# Changing a nanobody against a Pseudomonas DNA-binding protein

The target is a DNA-binding protein from Pseudomonas, possibly a single domain of it.

Target sequence: MMEAVTGTIKVYNRNTREGLIALDGDDELVCLDHLSSAYTRWREGQRVQFARIHRPKGVFAFRIRLI

Starting nanobody, numbered sequentially along the chain: QVQLVESGGGLVQAGGSLRLSCAVSGRTSSPTLMGWFRQAPGKEREFVATIITTVNITLYADSVKGRFTISRDTAKNMVFLQMNSLKIEDTALYYCAVRYGKLTTELYSESGYDYWGQGTQVTVSS

Predicted complex (target, then binder):
């Protein structure tokens, strides 16, 4: 079972479905792309819960939901 | 040993264009963050533009939005800055900077970047 974490959407491009999430309690940014979520209406400032997954090119969010 | 080499600076009239290039070498892995900063005489070095390579997101300082475009060539490990509609206040030494590994919230500040070039001079005349 992946550990759930929380954060804030910092930027999201609806055309490319790519974005960044600022992790709570840390200076880490976690990547978001089309594999992270089929939802295309993310906006800067939204609070989310998600799991982190390590892919070859970086750490990506997975199973993202609004909170 | 990571090395960054900027090129493409020079003298240009206000309203003109220049394209800066930065070649990054020294590692087999690609940077996660590639950006441009600039420093005018007597001022602190300031953020200009950056690209987050893992998700291809570009970010710009307000002063350059709509005039400058950052891009990269993944195969050649290069980053570029296309500068259009240049103004006298764009006169500065322009630095390329990169980060490898974990991305942090320090996207707009020097502390977010690990390796720096020596800079290329851009001079805009009236």

All structures and binding effects here are computational predictions, with no experimental measurement behind them.

## Isoleucine 57 to leucine, leucine 103 to valine

This variant is far inferior by the score to the starting nanobody, which serves as the reference. In CDR2, Leu57 keeps isoleucine's contacts with target Val11 and Gly19 and adds Leu20. In CDR3, Val103 retains the backbone hydrogen bond to target Leu29 and also leans against it, while binder Lys102 gains a salt bridge to target Asp26. These contacts do not explain the decline.

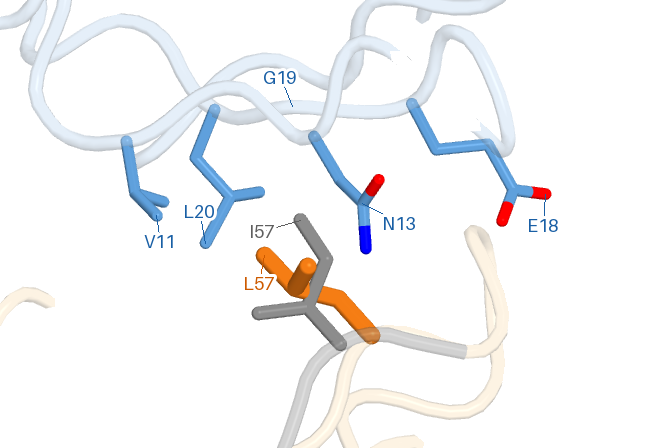
Isoleucine 57 to leucine near target Val11, Gly19 and Leu20, with the old side chain gray, the new one orange and target residues blue. The close-ups each come from a single predicted structure, whose polar contacts are dashed; a bond that most other predictions lack is treated as absent in the text.

## Isoleucine 57 to phenylalanine

With phenylalanine at 57, the variant is inferior by the score. The ring still meets target Val11 but trades Gly19 for Asn13. Glycine leaves room for close approach, and compact isoleucine probably uses that space better than a broad ring.

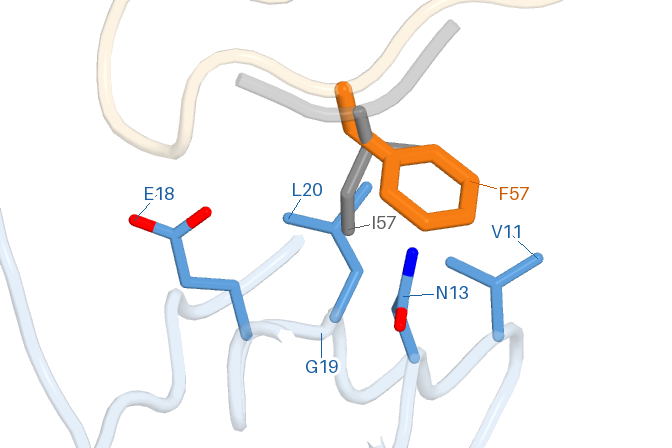
Isoleucine 57 to phenylalanine beside target Val11, Asn13 and Gly19.

## Threonine 104 to serine, leucine 107 to alanine

The score rates this pair of CDR3 changes far inferior to the reference. Ser104 touches target Asp27 as threonine did, but Ala107 no longer reaches target Leu29. Lost hydrophobic contact is a plausible cause, though neither change is tested alone.

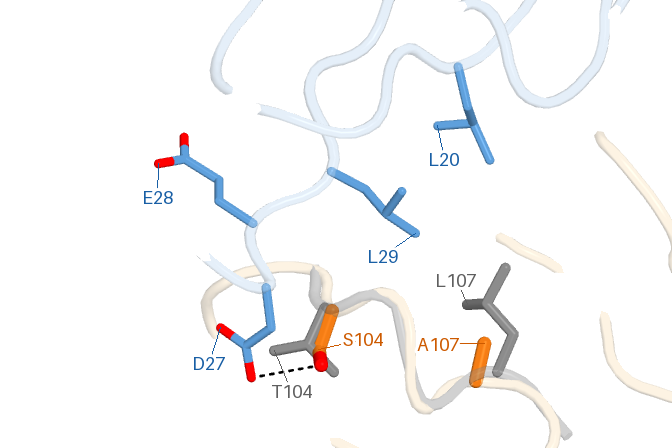
Threonine 104 to serine and leucine 107 to alanine, with target Asp27 and Leu29.

## Leucine 103 to tyrosine, leucine 107 to proline

Together, these changes are inferior by the score. Tyr103 lies against target Glu28, His54 and Val59, while Pro107 stays on Leu29. The backbone bond to Leu29 passes from binder position 103 to Thr104, and binder Thr105 loses its backbone bond to target Asp27. CDR3 appears to slide along the target, with no net benefit.

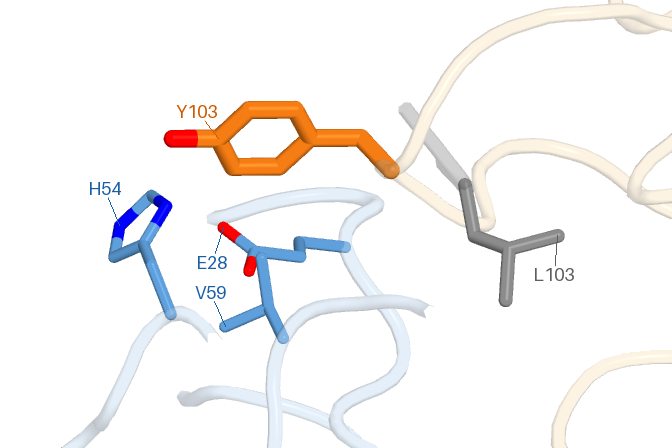
Leucine 103 to tyrosine near target Glu28, His54 and Val59, with the old binder laid onto the new pose.

## Leucine 103 to tyrosine, threonine 104 to serine

Combining Tyr103 with Ser104 gives a far inferior score. In the reference, these positions supply a backbone bond to target Leu29 and a contact with Asp27. The variant cannot be placed reliably on the target, so its contacts offer no explanation.

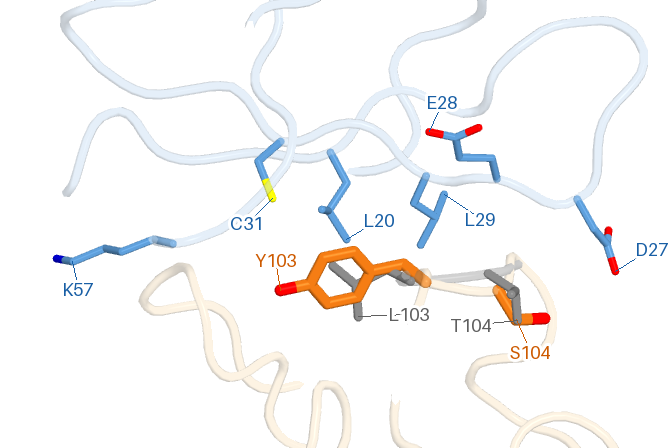
Leucine 103 to tyrosine and threonine 104 to serine, with target Asp27, Glu28 and Leu29.

## Isoleucine 57 to leucine, leucine 107 to asparagine

By the score, this variant is far inferior. Leu57 exchanges target Val11 for Leu20 while keeping Gly19, and Asn107 only grazes target Leu29. A polar amide is a poor partner for leucine's hydrocarbon side chain, but either change could be responsible.

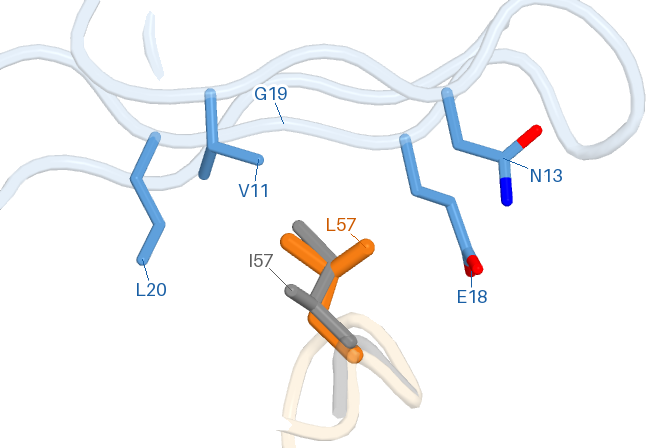
Isoleucine 57 to leucine among target Val11, Gly19 and Leu20.

## Threonine 54 to tryptophan, threonine 104 to leucine

Enlarging both threonines leaves the variant far inferior by the score. The reference uses Thr54 for a backbone hydrogen bond to target Lys57 and Thr104 to touch Asp27. No dependable arrangement emerges for the variant. Tryptophan may be too bulky here, although that remains a guess.

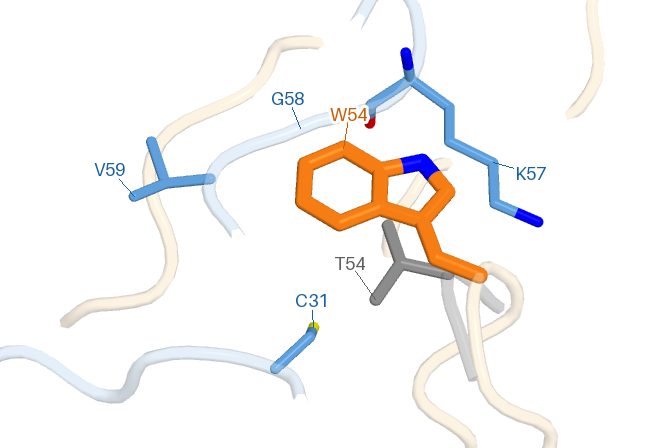
Threonine 54 to tryptophan near target Cys31, Lys57 and Gly58.

## Threonine 104 to leucine, glutamate 106 to lysine

This pair is superior by the score, and the variant becomes the reference. Position 104 leaves target Asp27 for Leu29, where the new leucine makes both a hydrophobic contact and a backbone hydrogen bond. Binder Leu103 and Thr105 give up their backbone bonds to Leu29 and Asp27, while binder Thr54 settles against target Cys31, Lys57 and Phe60.

Glu106 had no stable partner, and Lys106 just brushes target Asp27. Reversing the charge near this acidic loop may help, as may pairing leucine with leucine, but this variant cannot separate the two.

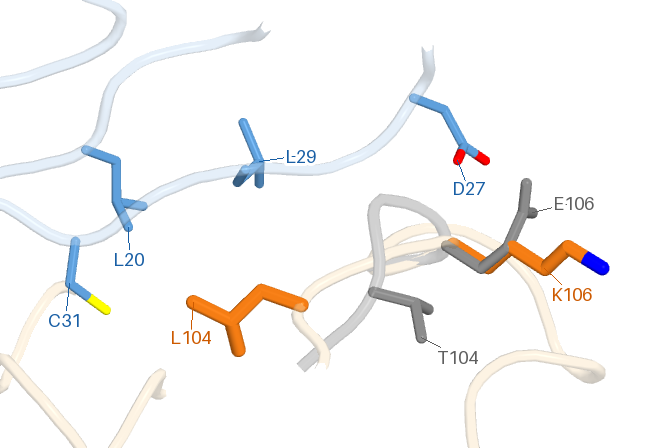
Threonine 104 to leucine and glutamate 106 to lysine near target Asp27 and Leu29, with the old binder laid onto the new pose.

## Leucine 59 to lysine, tyrosine 108 to phenylalanine

These changes are inferior by the score to the new reference. There, binder Leu59 and Tyr108 both touch target Lys10, and the tyrosine hydrogen-bonds to it. Neither replacement holds a contact, and binder Thr54 loses target Cys31 and Phe60. Phenylalanine lacks the hydroxyl that probably makes the bond, and Lys59 may be repelled by the target's lysine.

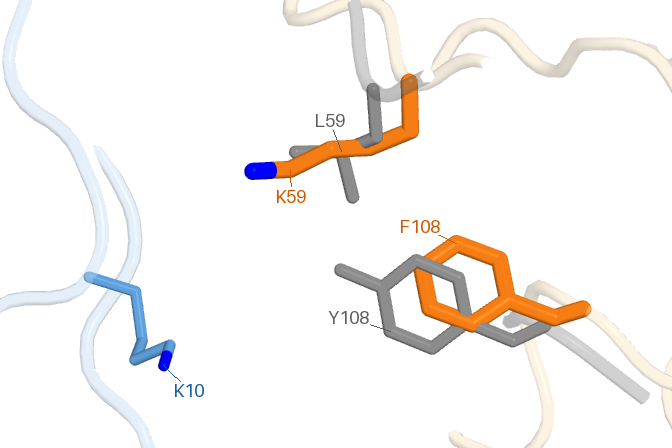
Leucine 59 to lysine and tyrosine 108 to phenylalanine around target Lys10.

## Threonine 54 to proline

Proline at 54 is superior by the score and is carried forward in the reference. It preserves threonine's contacts with target Cys31, Lys57 and Phe60 and restores the backbone hydrogen bond to Lys57. Having no backbone NH, proline must accept that bond through its carbonyl. Its small nonpolar ring probably suits the cysteine and phenylalanine while steadying CDR2.

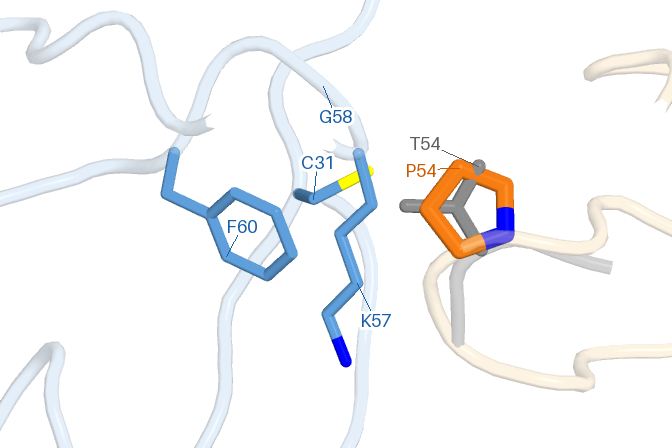
Threonine 54 to proline against target Cys31, Lys57 and Phe60.

## Isoleucine 52 to valine, leucine 107 to valine

The variant with both valines is superior by the score and takes over as the reference. Val52 still touches target Leu20, and Val107 still touches Leu29. Binder Leu59 now reaches target Leu20, and Lys106 forms a backbone hydrogen bond to target Asp27 as binder Thr105 loses contact with it. Slightly smaller hydrophobic side chains may let the loops sit closer, though each valine's share is unknown.

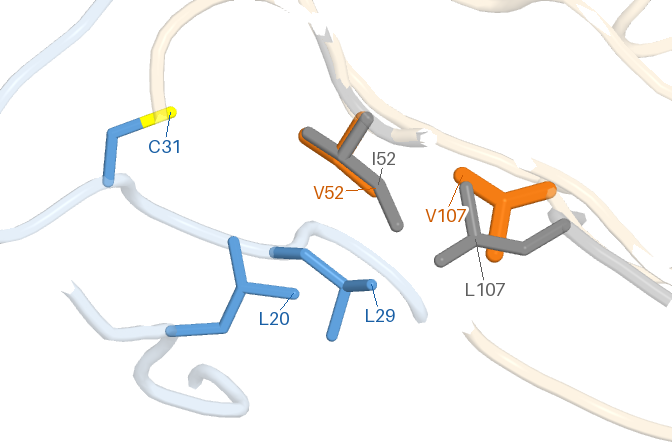
Isoleucine 52 to valine and leucine 107 to valine, with target Leu20 and Leu29.

## Leucine 104 to threonine, lysine 106 to glycine

With Thr104 and Gly106, the score is inferior. Threonine abandons target Leu29 for Asp27, and glycine lacks the bond that Lys106 made to Asp27. CDR3 resumes its starting backbone bonds through Leu103 and Thr105. Binder Lys102 loses its hydrogen bond to the backbone of target Arg55 and its contact with Pro56, so the cost may be spread along the loop.

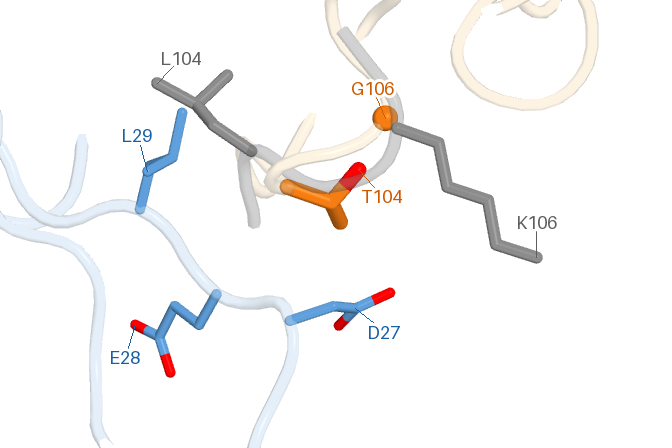
Leucine 104 to threonine and lysine 106 to glycine near target Asp27, Glu28 and Leu29, with the old binder laid onto the new pose.

## Isoleucine 57 to leucine, leucine 104 to tyrosine

This combination is far inferior by the score. Leu57 keeps target Val11 and Leu20 but loses Gly19. Tyr104 lies on target Asp27 and Glu28 instead of Leu29, and the starting backbone bonds return. Binder Val55 and Leu59 also come away from target Leu20. Both loops seem to fit less well, and neither change can be blamed alone.

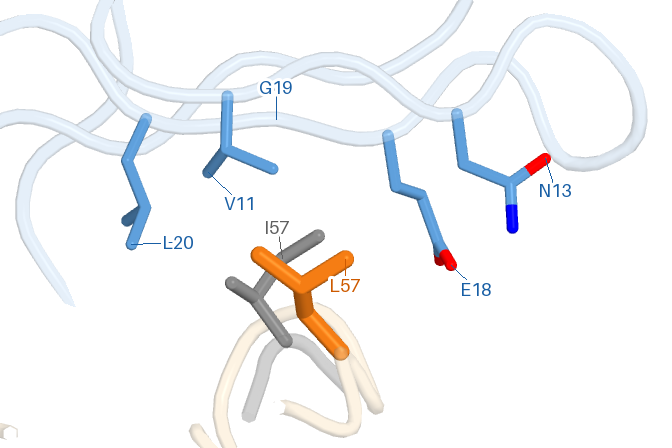
Isoleucine 57 to leucine beside target Val11, Gly19 and Leu20.

## Valine 52 to lysine, tyrosine 108 to methionine

The score marks this pair as far inferior. The model finds no convincing placement for the nanobody, so only the reference's contacts offer clues. Lysine would put a charge where Val52 meets hydrophobic target Leu20, and methionine cannot reproduce the tyrosine hydroxyl near target Lys10.

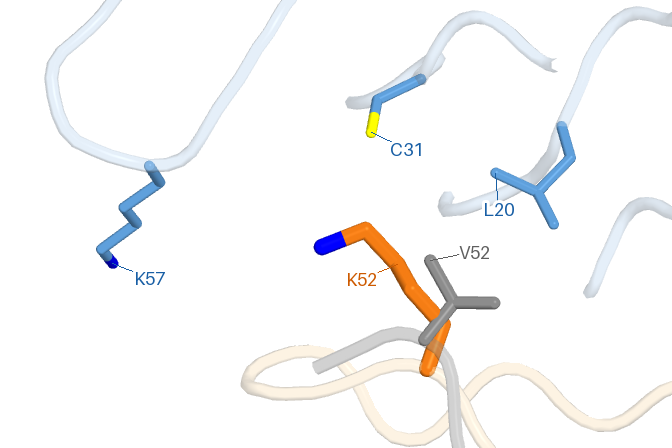
Valine 52 to lysine near target Leu20, Cys31 and Lys57.

## Proline 54 to methionine, leucine 104 to lysine

Met54 with Lys104 is far inferior by the score. Methionine retains target Cys31 and the backbone bond to Lys57 but swaps Phe60 for Gly58. Lys104 leaves target Leu29 to form a salt bridge with Asp27, while binder Val55, Ile57 and Leu59 all lose target Leu20. The new charge pair apparently cannot make up for the hydrophobic contact lost.

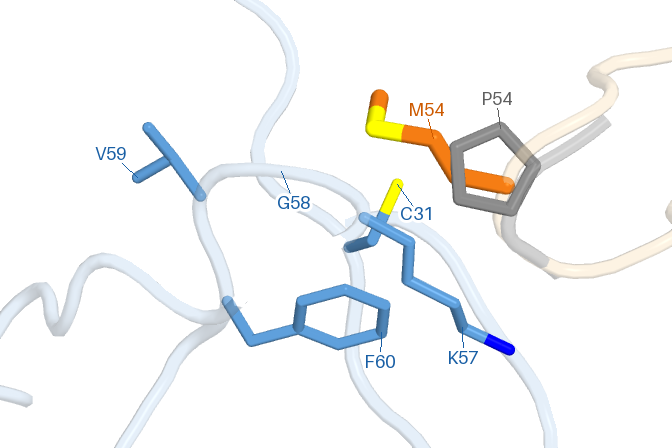
Proline 54 to methionine among target Cys31, Lys57, Gly58 and Phe60.

## Leucine 59 to serine, tyrosine 108 to tryptophan

Here the variant is far inferior to the reference by the score. Ser59 loses leucine's contact with target Leu20, and Trp108 loses tyrosine's contact and hydrogen bond with target Lys10. Binder Lys102 also withdraws from target Arg55, Pro56 and Gly58. Serine is probably too short and polar, and tryptophan's ring nitrogen seems no substitute for the hydroxyl.

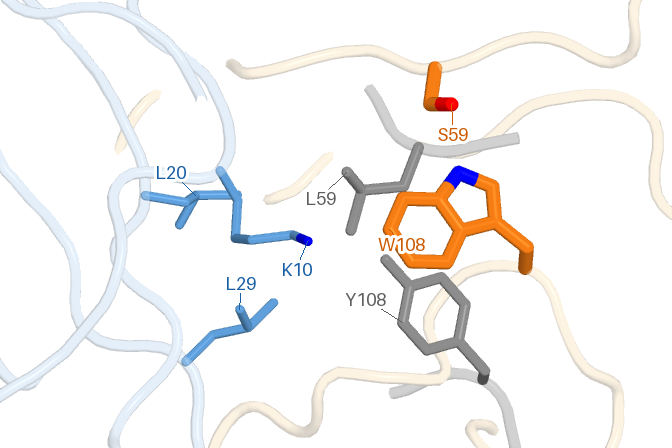
Leucine 59 to serine and tyrosine 108 to tryptophan, with target Lys10, Leu20 and Leu29.

## Leucine 104 to threonine

On its own, the return to threonine is inferior by the score. Position 104 again moves from target Leu29 to Asp27, and the starting backbone bonds reappear. Binder Leu59 loses target Leu20, and Lys102 loses target Arg55 and Pro56. Because Lys106 stays, this variant isolates a benefit of Leu104, which probably holds CDR3 in a position that favors those other contacts.

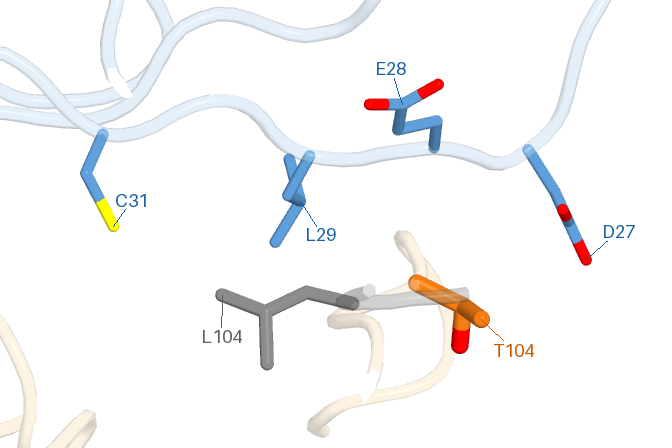
Leucine 104 to threonine beside target Asp27, Glu28 and Leu29.

## What the predictions favor against this target

The best design is the reference carrying Val52, Pro54, Leu104, Lys106 and Val107. It is far superior to the start by the score, and its interface is predicted with confidence.

Final sequence: QVQLVESGGGLVQAGGSLRLSCAVSGRTSSPTLMGWFRQAPGKEREFVATIVTPVNITLYADSVKGRFTISRDTAKNMVFLQMNSLKIEDTALYYCAVRYGKLLTKVYSESGYDYWGQGTQVTVSS

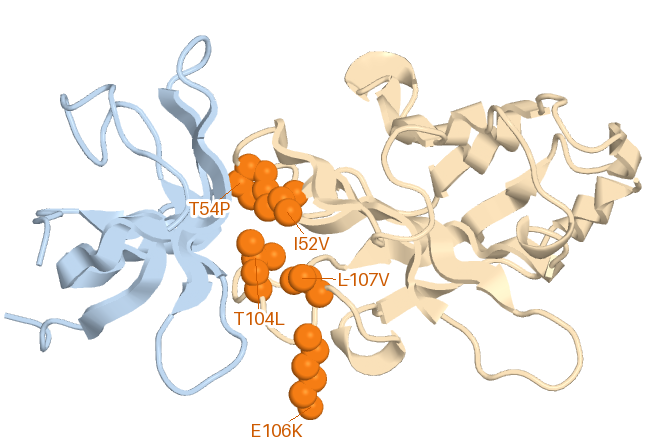
The final complex, with the target pale blue, the binder pale orange and side chains that differ from the start as orange spheres.

In CDR2, the predictions favor compact hydrophobic side chains. Binder Val52, Val55, Ile57 and Leu59 gather around target Leu20, with Ile57 extending to Val11 and Gly19. Pro54 rests against target Cys31 and Phe60 and bonds through its backbone to Lys57.

In CDR3, they favor leucine at 104 and a modest hydrophobic residue such as valine at 107, both against target Leu29. Binder Lys102 bonds to the backbone of target Arg55, Lys106 reaches the acidic loop at Asp27, and Tyr108 hydrogen-bonds to target Lys10. Pro54 and Leu104 have the firmest support, since each is compared through a single change.

The predictions disfavor phenylalanine at 57 and threonine at 104. On the weaker evidence of paired changes, they also argue against leucine at 57, larger residues at 54, tyrosine at 103, and any tested replacement of Tyr108. Polar or charged side chains facing target Leu20 or Leu29 look best avoided, even when they offer a salt bridge nearby.